Engineer: What is the target?

Analyst: A LysR family transcriptional regulator from Pseudomonas aeruginosa, possibly just one domain. The site is mostly helical, with some loop residues.

Engineer: The target sequence is MKTLGFSDDFDLYISVALTGSFSETGRVFEMPASSVMRRINNLEEKLETRLINRSTKKLVLTETGALFLKHARKISENINQARNEIKEHTSSAVGINLANK

The starting binder, a nanobody, is EVQLVESGGGLVEAGGSLRLSCVASGLTEDTIAMAWFRQVPGQEREFVSHILLSVDKSYYADSVKGRFTISRDNAKNAMYLQMNELKPDDTAVYYCAAAEEGASFLTEPEMFAFWGQGTQVTVSS

Predicted complex (target, then binder):
């Protein structure tokens, strides 16, 4: 499934945070683990904070990482909900209803 | 209250297939993942597969990848595990589990707040 810009970075973060694995995330999102890591690093730069502490063998979320995970999950759910509603509307395409907005 | 009920276990010959079902009730917007774990007596529960609900992505332990497929039916609040090419080493009690907001690293059983009672899968050689 294609994503719309920023949602890819959020979904990558959600996957890494919940699986604990850059490589498993890369496999599922069909990109190298190094690319997953780079995009999460860029996200941390944009947010001006560390979300994942990488200094041990095991990945650990920072406090801001846990907070961001909660928000990223909700945003991803809303995007998917919006896409599903549009898909359902398109499936009844015989009468596209502009009044829904 | 979240309740999880597994079904579909049984006895099957090596190379055979089974489909497990987990019917869930009481799930809320705070549920972040659903998973299958398995346990052999005397061992800790082992991660088999999970679905991360917000990203709708499925993940598998290396030992089952390519043979097992996890899926959901949101209309029925059900999760399934299709198990193909079963081996004697797959013999275990299989558990459905759900994790709530605040958990991470969802291959660890202690991160799951709700569990079913389990269903036995036995694979004969």
């Amino acid at each position: 499934m294609k994503t719309l810009g920023f949602s890819d970075d959020f979904d990558l973060y959600i996957s890494v945070a919940l699986t604990g694995s850059f490589s498993e995330t890369g496999r599922v999102f069909e990109m190298p683990a190094s690319s997953v890591m780079r995009r999460i690093n860029n996200l941390e730069e944009k947010l001006e904070t560390r979300l994942i502490n990488r200094s041990t063998k095991k990945l650990v979320l920072t406090e801001t990482g846990a907070l961001f995970l909660k928000h990223a999950r909700k945003i991803s759910e809303n995007i998917n909900q919006a896409r599903n509603e549009i898909k359902e509307h398109t499936s009844s395409a015989v009468g596209i209803n502009l009044a829904n907005k | 209250e979240v309740q999880l009920v597994e079904s579909g276990g049984g006895l099957v010959e090596a190379g055979g297939s089974l489909r497990l079902s987990c019917v869930a009730s009481g799930l809320t917007e705070d549920t972040i993942a659903m998973a299958w774990f398995r346990q052999v007596p005397g061992q800790e529960r082992e991660f088999v597969s999970h679905i991360l609900l917000s990203v709708d992505k499925s993940y598998y332990a290396d030992s089952v990848k390519g043979r097992f497929t996890i899926s959901r039916d949101n209309a029925k609040n059900a999760m399934y595990l299709q198990m193909n090419e079963l081996k004697p080493d797959d013999t275990a009690v299989y558990y459905c589990a759900a994790a709530e907001e605040g958990a991470s690293f969802l291959t660890e059983p202690e991160m799951f707040a709700f569990w079913g009672q389990g269903t036995q899968v036995t694979v004969s050689s």

Analyst: Numbering is sequential along each chain. All structures and outcomes here are model predictions, plausible but unverified by measurement. Substitutions are always in the binder, and the parent is the best design so far.

Engineer: Do S54R, K57S, S58H and S104R reduce predicted affinity?

Analyst: Yes, greatly, leaving no reliable pose. In CDR2, S54 lay against target R73 and E77, and K57 against target V28 and F29. Arginine may crowd the first spot and serine underfill the second, but neither is tested alone.

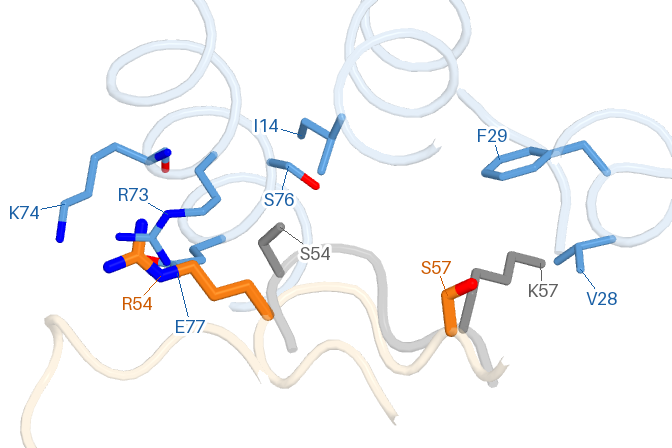
S54R and K57S overlaid on the earlier pose near target R73, E77, V28 and F29, with old side chains gray, new ones orange and target residues blue. In every panel, a dashed line is a polar contact in that particular model; some don't hold up in repeat predictions, and the text doesn't count them.

Engineer: Is the E29D, S104T variant predicted to bind worse than the parent?

Analyst: No, better, and it becomes the parent. In CDR1, residue 29 trades glancing contact with target R73 and K74 for E77. In CDR3, threonine's extra methyl accompanies a light touch on target L69, besides A17, L18 and L61. Such faint contacts hardly explain the gain.

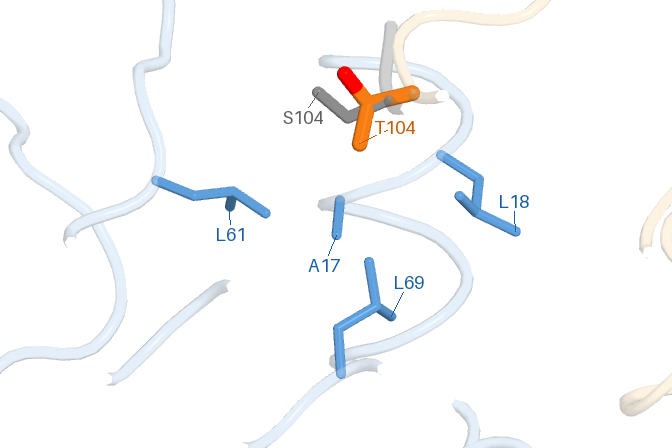
S104T beside target A17, L18, L61 and L69.

Engineer: Is modelled binding enhanced by L52V, L53S and K57F?

Analyst: No, it is sharply diminished, with no dependable pose. L52 rested on target L18, which the shorter valine may not reach. Phenylalanine replaces flexible K57 beside target V28 and F29, while L53 had no stable contact.

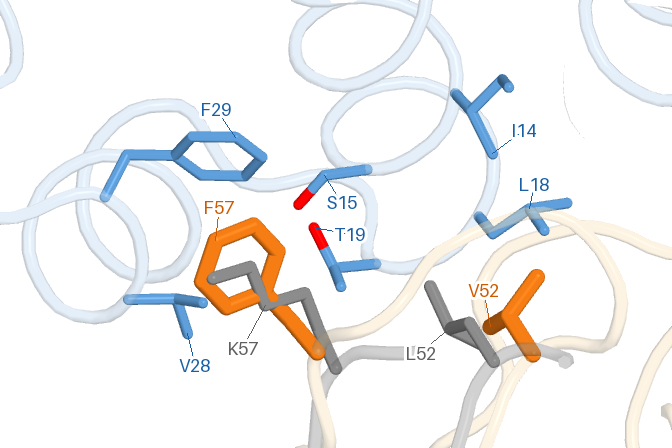
K57F and L52V near target L18, V28 and F29.

Engineer: Do D29L, I32V, L53Y and G102R lower predicted affinity?

Analyst: Yes, severely, and the binder cannot be placed confidently. I32 leaned on target R73, and valine offers less surface. The others made little contact, though replacing glycine could restrict CDR3's shape.

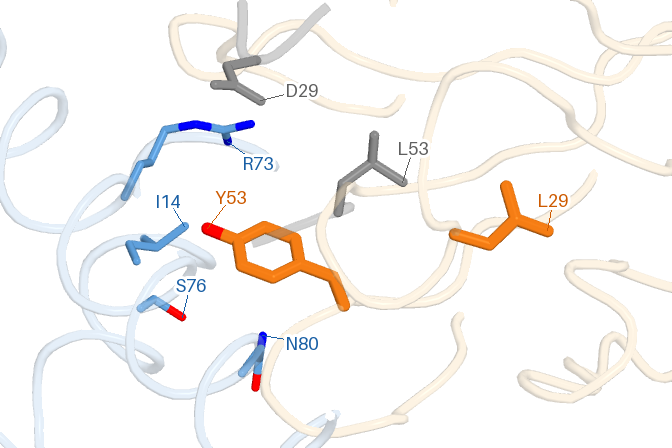
L53Y and D29L near target I14, R73, S76 and N80.

Engineer: Is the S54H, D56E, L106F variant expected to bind worse?

Analyst: Yes, much worse, without a credible pose. The backbone of S54 hydrogen-bonded to target S76 and N80, and that of L106 to target L18. Rings might disturb these close approaches. D56 only grazed target N80.

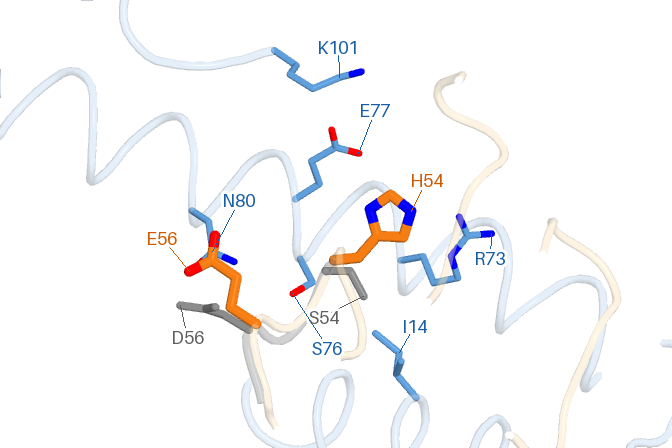
S54H and D56E near target R73, S76, E77 and N80.

Engineer: Do D29N, S58G, E101R and F105W enhance predicted binding?

Analyst: No, it falls steeply, and no pose is trustworthy. In CDR3, E101 formed a salt bridge with target R73, which arginine would probably repel. Tryptophan may also be too large where F105 met target G20, K58 and L59. Residues 29 and 58 were peripheral.

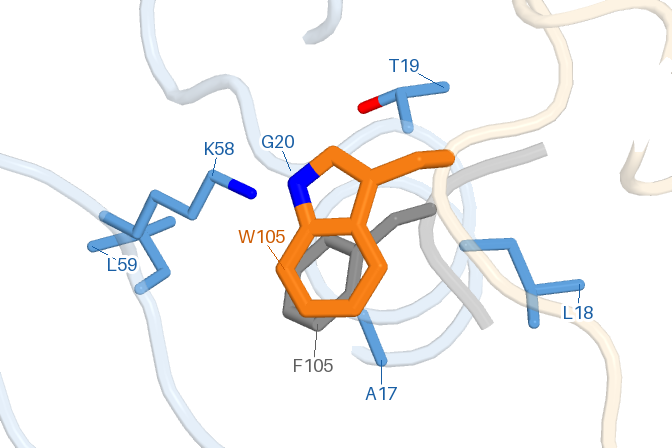
F105W near target L18, G20, K58 and L59.

Engineer: Do I32H, L53I, Y59H and T104M reduce computed affinity?

Analyst: Yes, drastically, again leaving the pose uncertain. Binder Y59 hydrogen-bonded to target S15 and covered T19 and V28, while I32 met target R73. Polar histidines may replace that packing poorly, but the cause is not isolated.

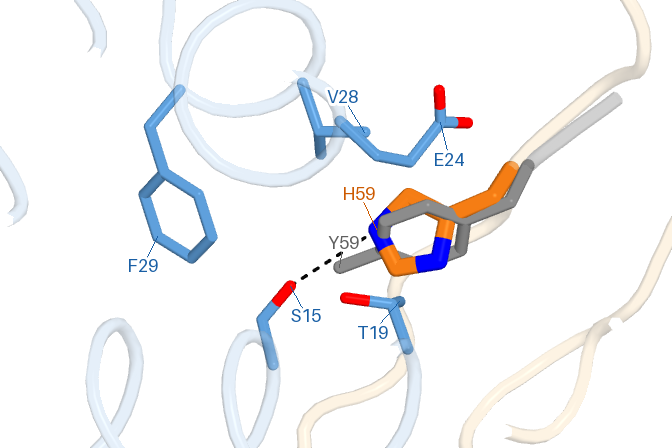
Y59H near target S15, T19 and V28.

Engineer: Is the D56L, K57M variant predicted to be worse than the parent?

Analyst: Yes, worse. Leucine skims target N80 as aspartate did. Methionine keeps lysine's contact with target V28 but loses F29, so lost packing or altered charge could be responsible.

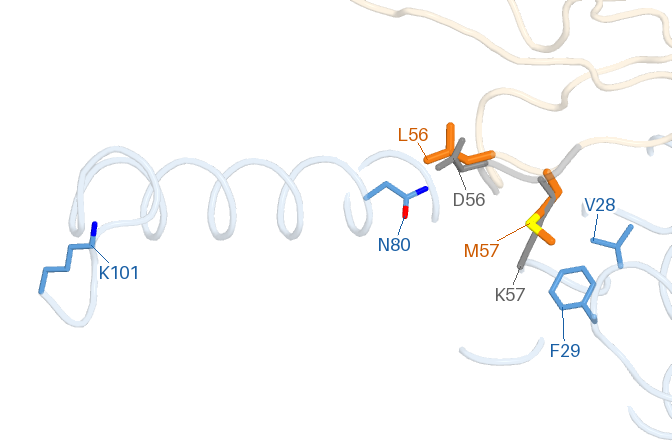
K57M and D56L near target V28, F29 and N80.

Engineer: Is predicted binding enhanced by L53V, S54T and E101H?

Analyst: No, it is greatly diminished, with no convincing pose. Histidine gives up the negative charge that paired E101 with target R73. Threonine's branch may also crowd the backbone bonds from residue 54 to target S76 and N80.

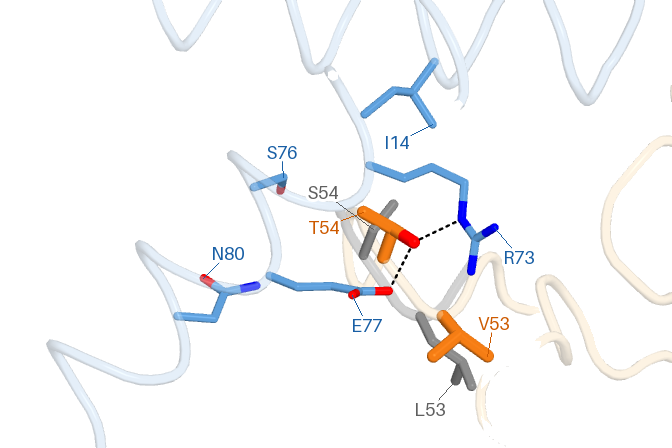
S54T and L53V near target R73, S76, E77 and N80.

Engineer: Do L53F, D56N and Y59F reduce predicted affinity?

Analyst: No, they raise it, and all carry forward. F59 lacks the hydroxyl, so the bond to target S15 goes, but its ring keeps T19 and V28 and adds E24. Neither F53 nor N56 holds a steady contact. That hydrogen bond appears dispensable, though the source of the gain is unclear.

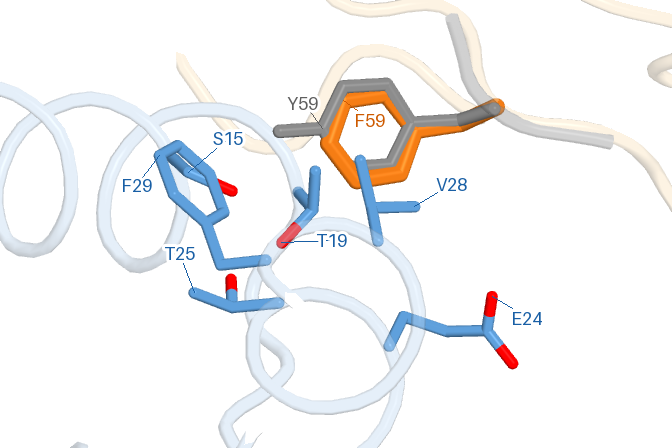
Y59F near target S15, T19, E24 and V28.

Engineer: Is the F59Y, F105D variant modelled as a worse binder?

Analyst: Yes, far worse, and the pose shifts. F105 had a backbone bond to target L18 and lay against G20 and L59. D105 instead forms a salt bridge with target R27, near the like-charged E24. Y59 also moves to R27, while binder I32 and S54 stop packing against target R73. The new contacts apparently fail to repay those lost.

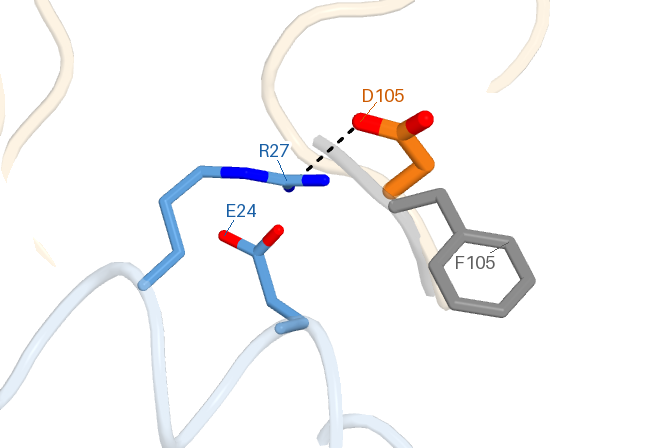
F105D near target E24 and R27, with the old binder overlaid on the new pose.

Engineer: Do T31L, S54L and S58G enhance expected binding?

Analyst: No, it drops a long way. Residues 31 and 58 keep their faint contacts. L54 presses on target I14, R73, S76 and E77, but its backbone bonds disappear, and binder V55 loses target I14. Added bulk seems a poor exchange for those bonds.

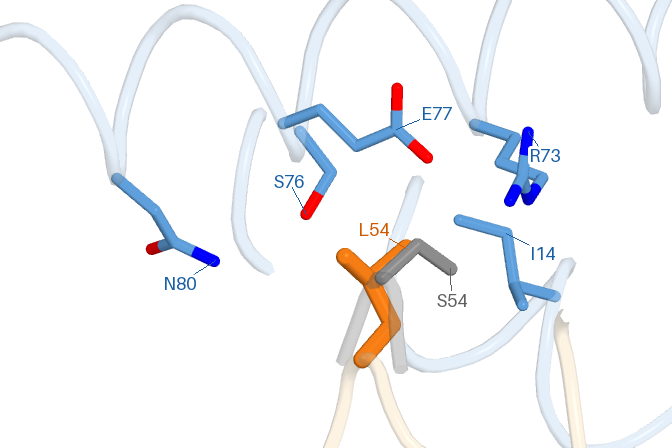
S54L near target I14, R73, S76, E77 and N80.

Engineer: Do H50Y, F59Y, E101M and F105D reduce predicted affinity?

Analyst: No, they raise it, making this the parent. The pose shifts, with Y59 and D105 again at target R27. H50 only brushed target T19, whereas Y50 hydrogen-bonds to E24 and packs against it and V28. M101 exchanges the salt bridge to target R73 for hydrophobic contact with L18, which binder I32 also reaches.

F59Y and F105D alone fared far worse on the same parent, so H50Y, E101M or both make the difference, probably by suiting the shifted pose.

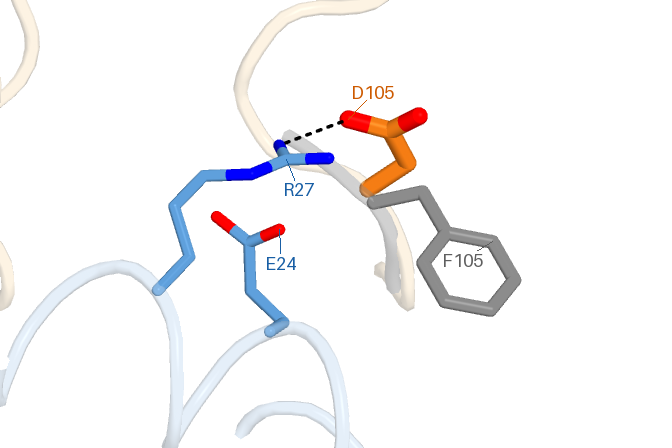
F105D beside target E24 and R27, with the earlier binder superimposed on the new pose.

Engineer: Is the L52Y, S58P, T107E variant predicted to bind worse?

Analyst: Yes, much worse, with no reliable placement. L52 now sat against target S15, and T107 hydrogen-bonded to target R27. Glutamate might suit arginine by charge yet fit poorly, and proline could distort CDR2.

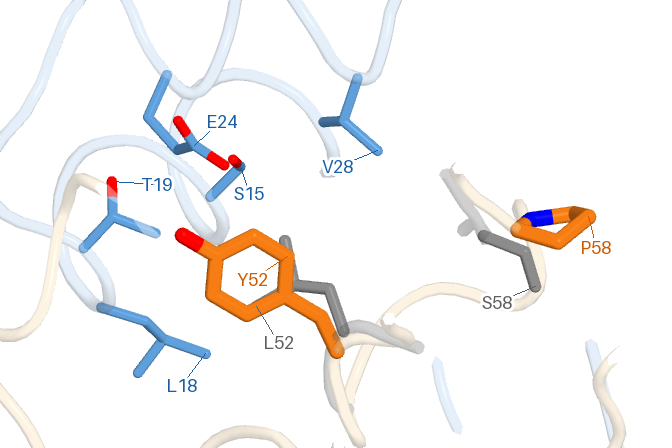
L52Y and S58P overlaid on the earlier pose near target S15, L18 and V28.

Engineer: Is computed binding enhanced by D29N, S54K and T104P?

Analyst: No, heavily diminished. N29 retains the backbone bond to target R73. K54 gains a salt bridge to target E77, but loses the bonds to R73 and N80 and puts positive charge beside R73. Proline loosens residue 104's contact with target S21. These costs seem to outweigh the bridge.

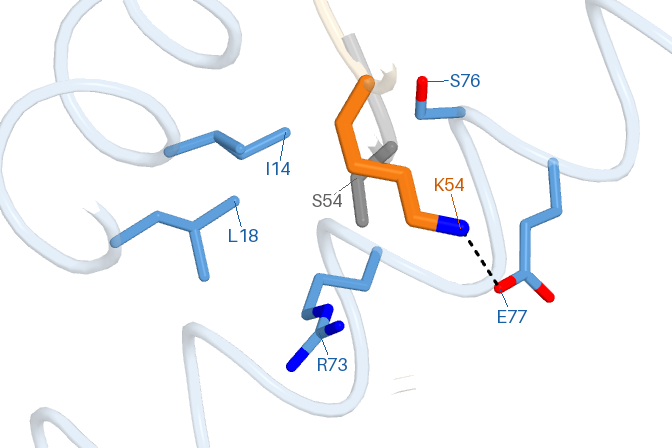
S54K near target L18, R73, S76 and E77.

Engineer: Do L52Y, F53T, S54G and N56I reduce predicted affinity?

Analyst: Yes, greatly. Y52 gains a hydrogen bond to target S15 and I56 packs against N80, while T53 loses a slight touch on L18. Glycine forfeits serine's bonds to target R73, E77, S76 and N80, and binder V55 loses target F29. Those losses plausibly dominate.

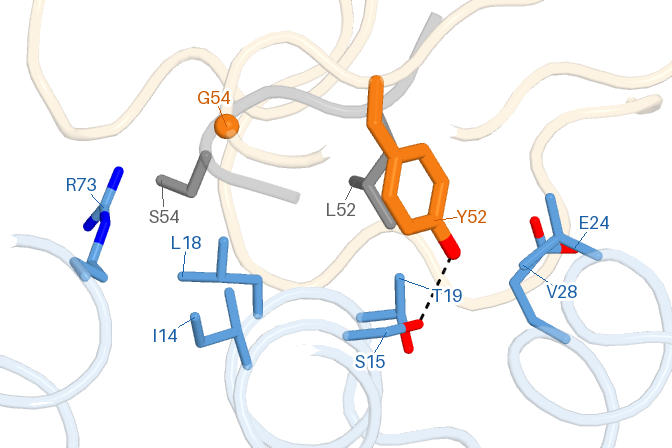
S54G and L52Y near target S15, V28 and R73.

Engineer: Which design is best overall?

Analyst: The one from trial 13, with a confidently modelled interface and far better predicted binding than the start. It carries E29D, H50Y, L53F, D56N, E101M, S104T and F105D, with tyrosine restored at 59.

Its sequence is EVQLVESGGGLVEAGGSLRLSCVASGLTDDTIAMAWFRQVPGQEREFVSYILFSVNKSYYADSVKGRFTISRDNAKNAMYLQMNELKPDDTAVYYCAAAEMGATDLTEPEMFAFWGQGTQVTVSS

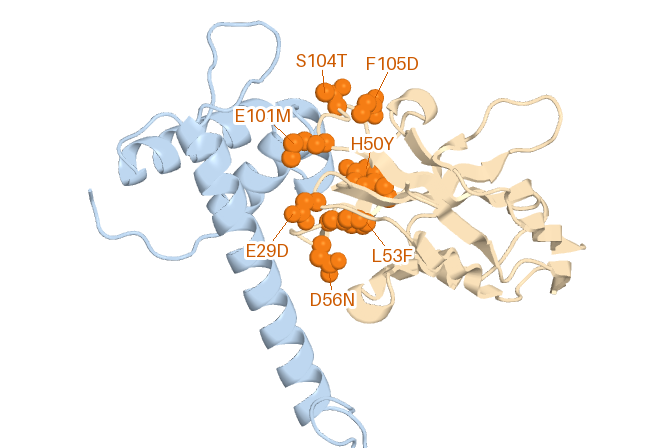
The final complex, target pale blue and binder pale orange, with side chains that differ from the start as orange spheres.

Engineer: What does this target want from a binder?

Analyst: The predictions favor a small polar serine at binder position 54, whose side chain bonds to target R73 and E77 and whose backbone bonds to S76 and N80. Every replacement fared far worse, though always alongside other substitutions.

They favor hydrophobic I32 and M101 over target L18, L52 against target S15, and V55 with the long K57 side chain at target F29. Binder Y50 supplies a ring and hydroxyl for target E24, while Y59, acidic D105 and polar T107 engage target R27.

They argue against bulk or positive charge at 54, tyrosine at 52, and adding D105 with Y59 without the accompanying changes at 50 and 101.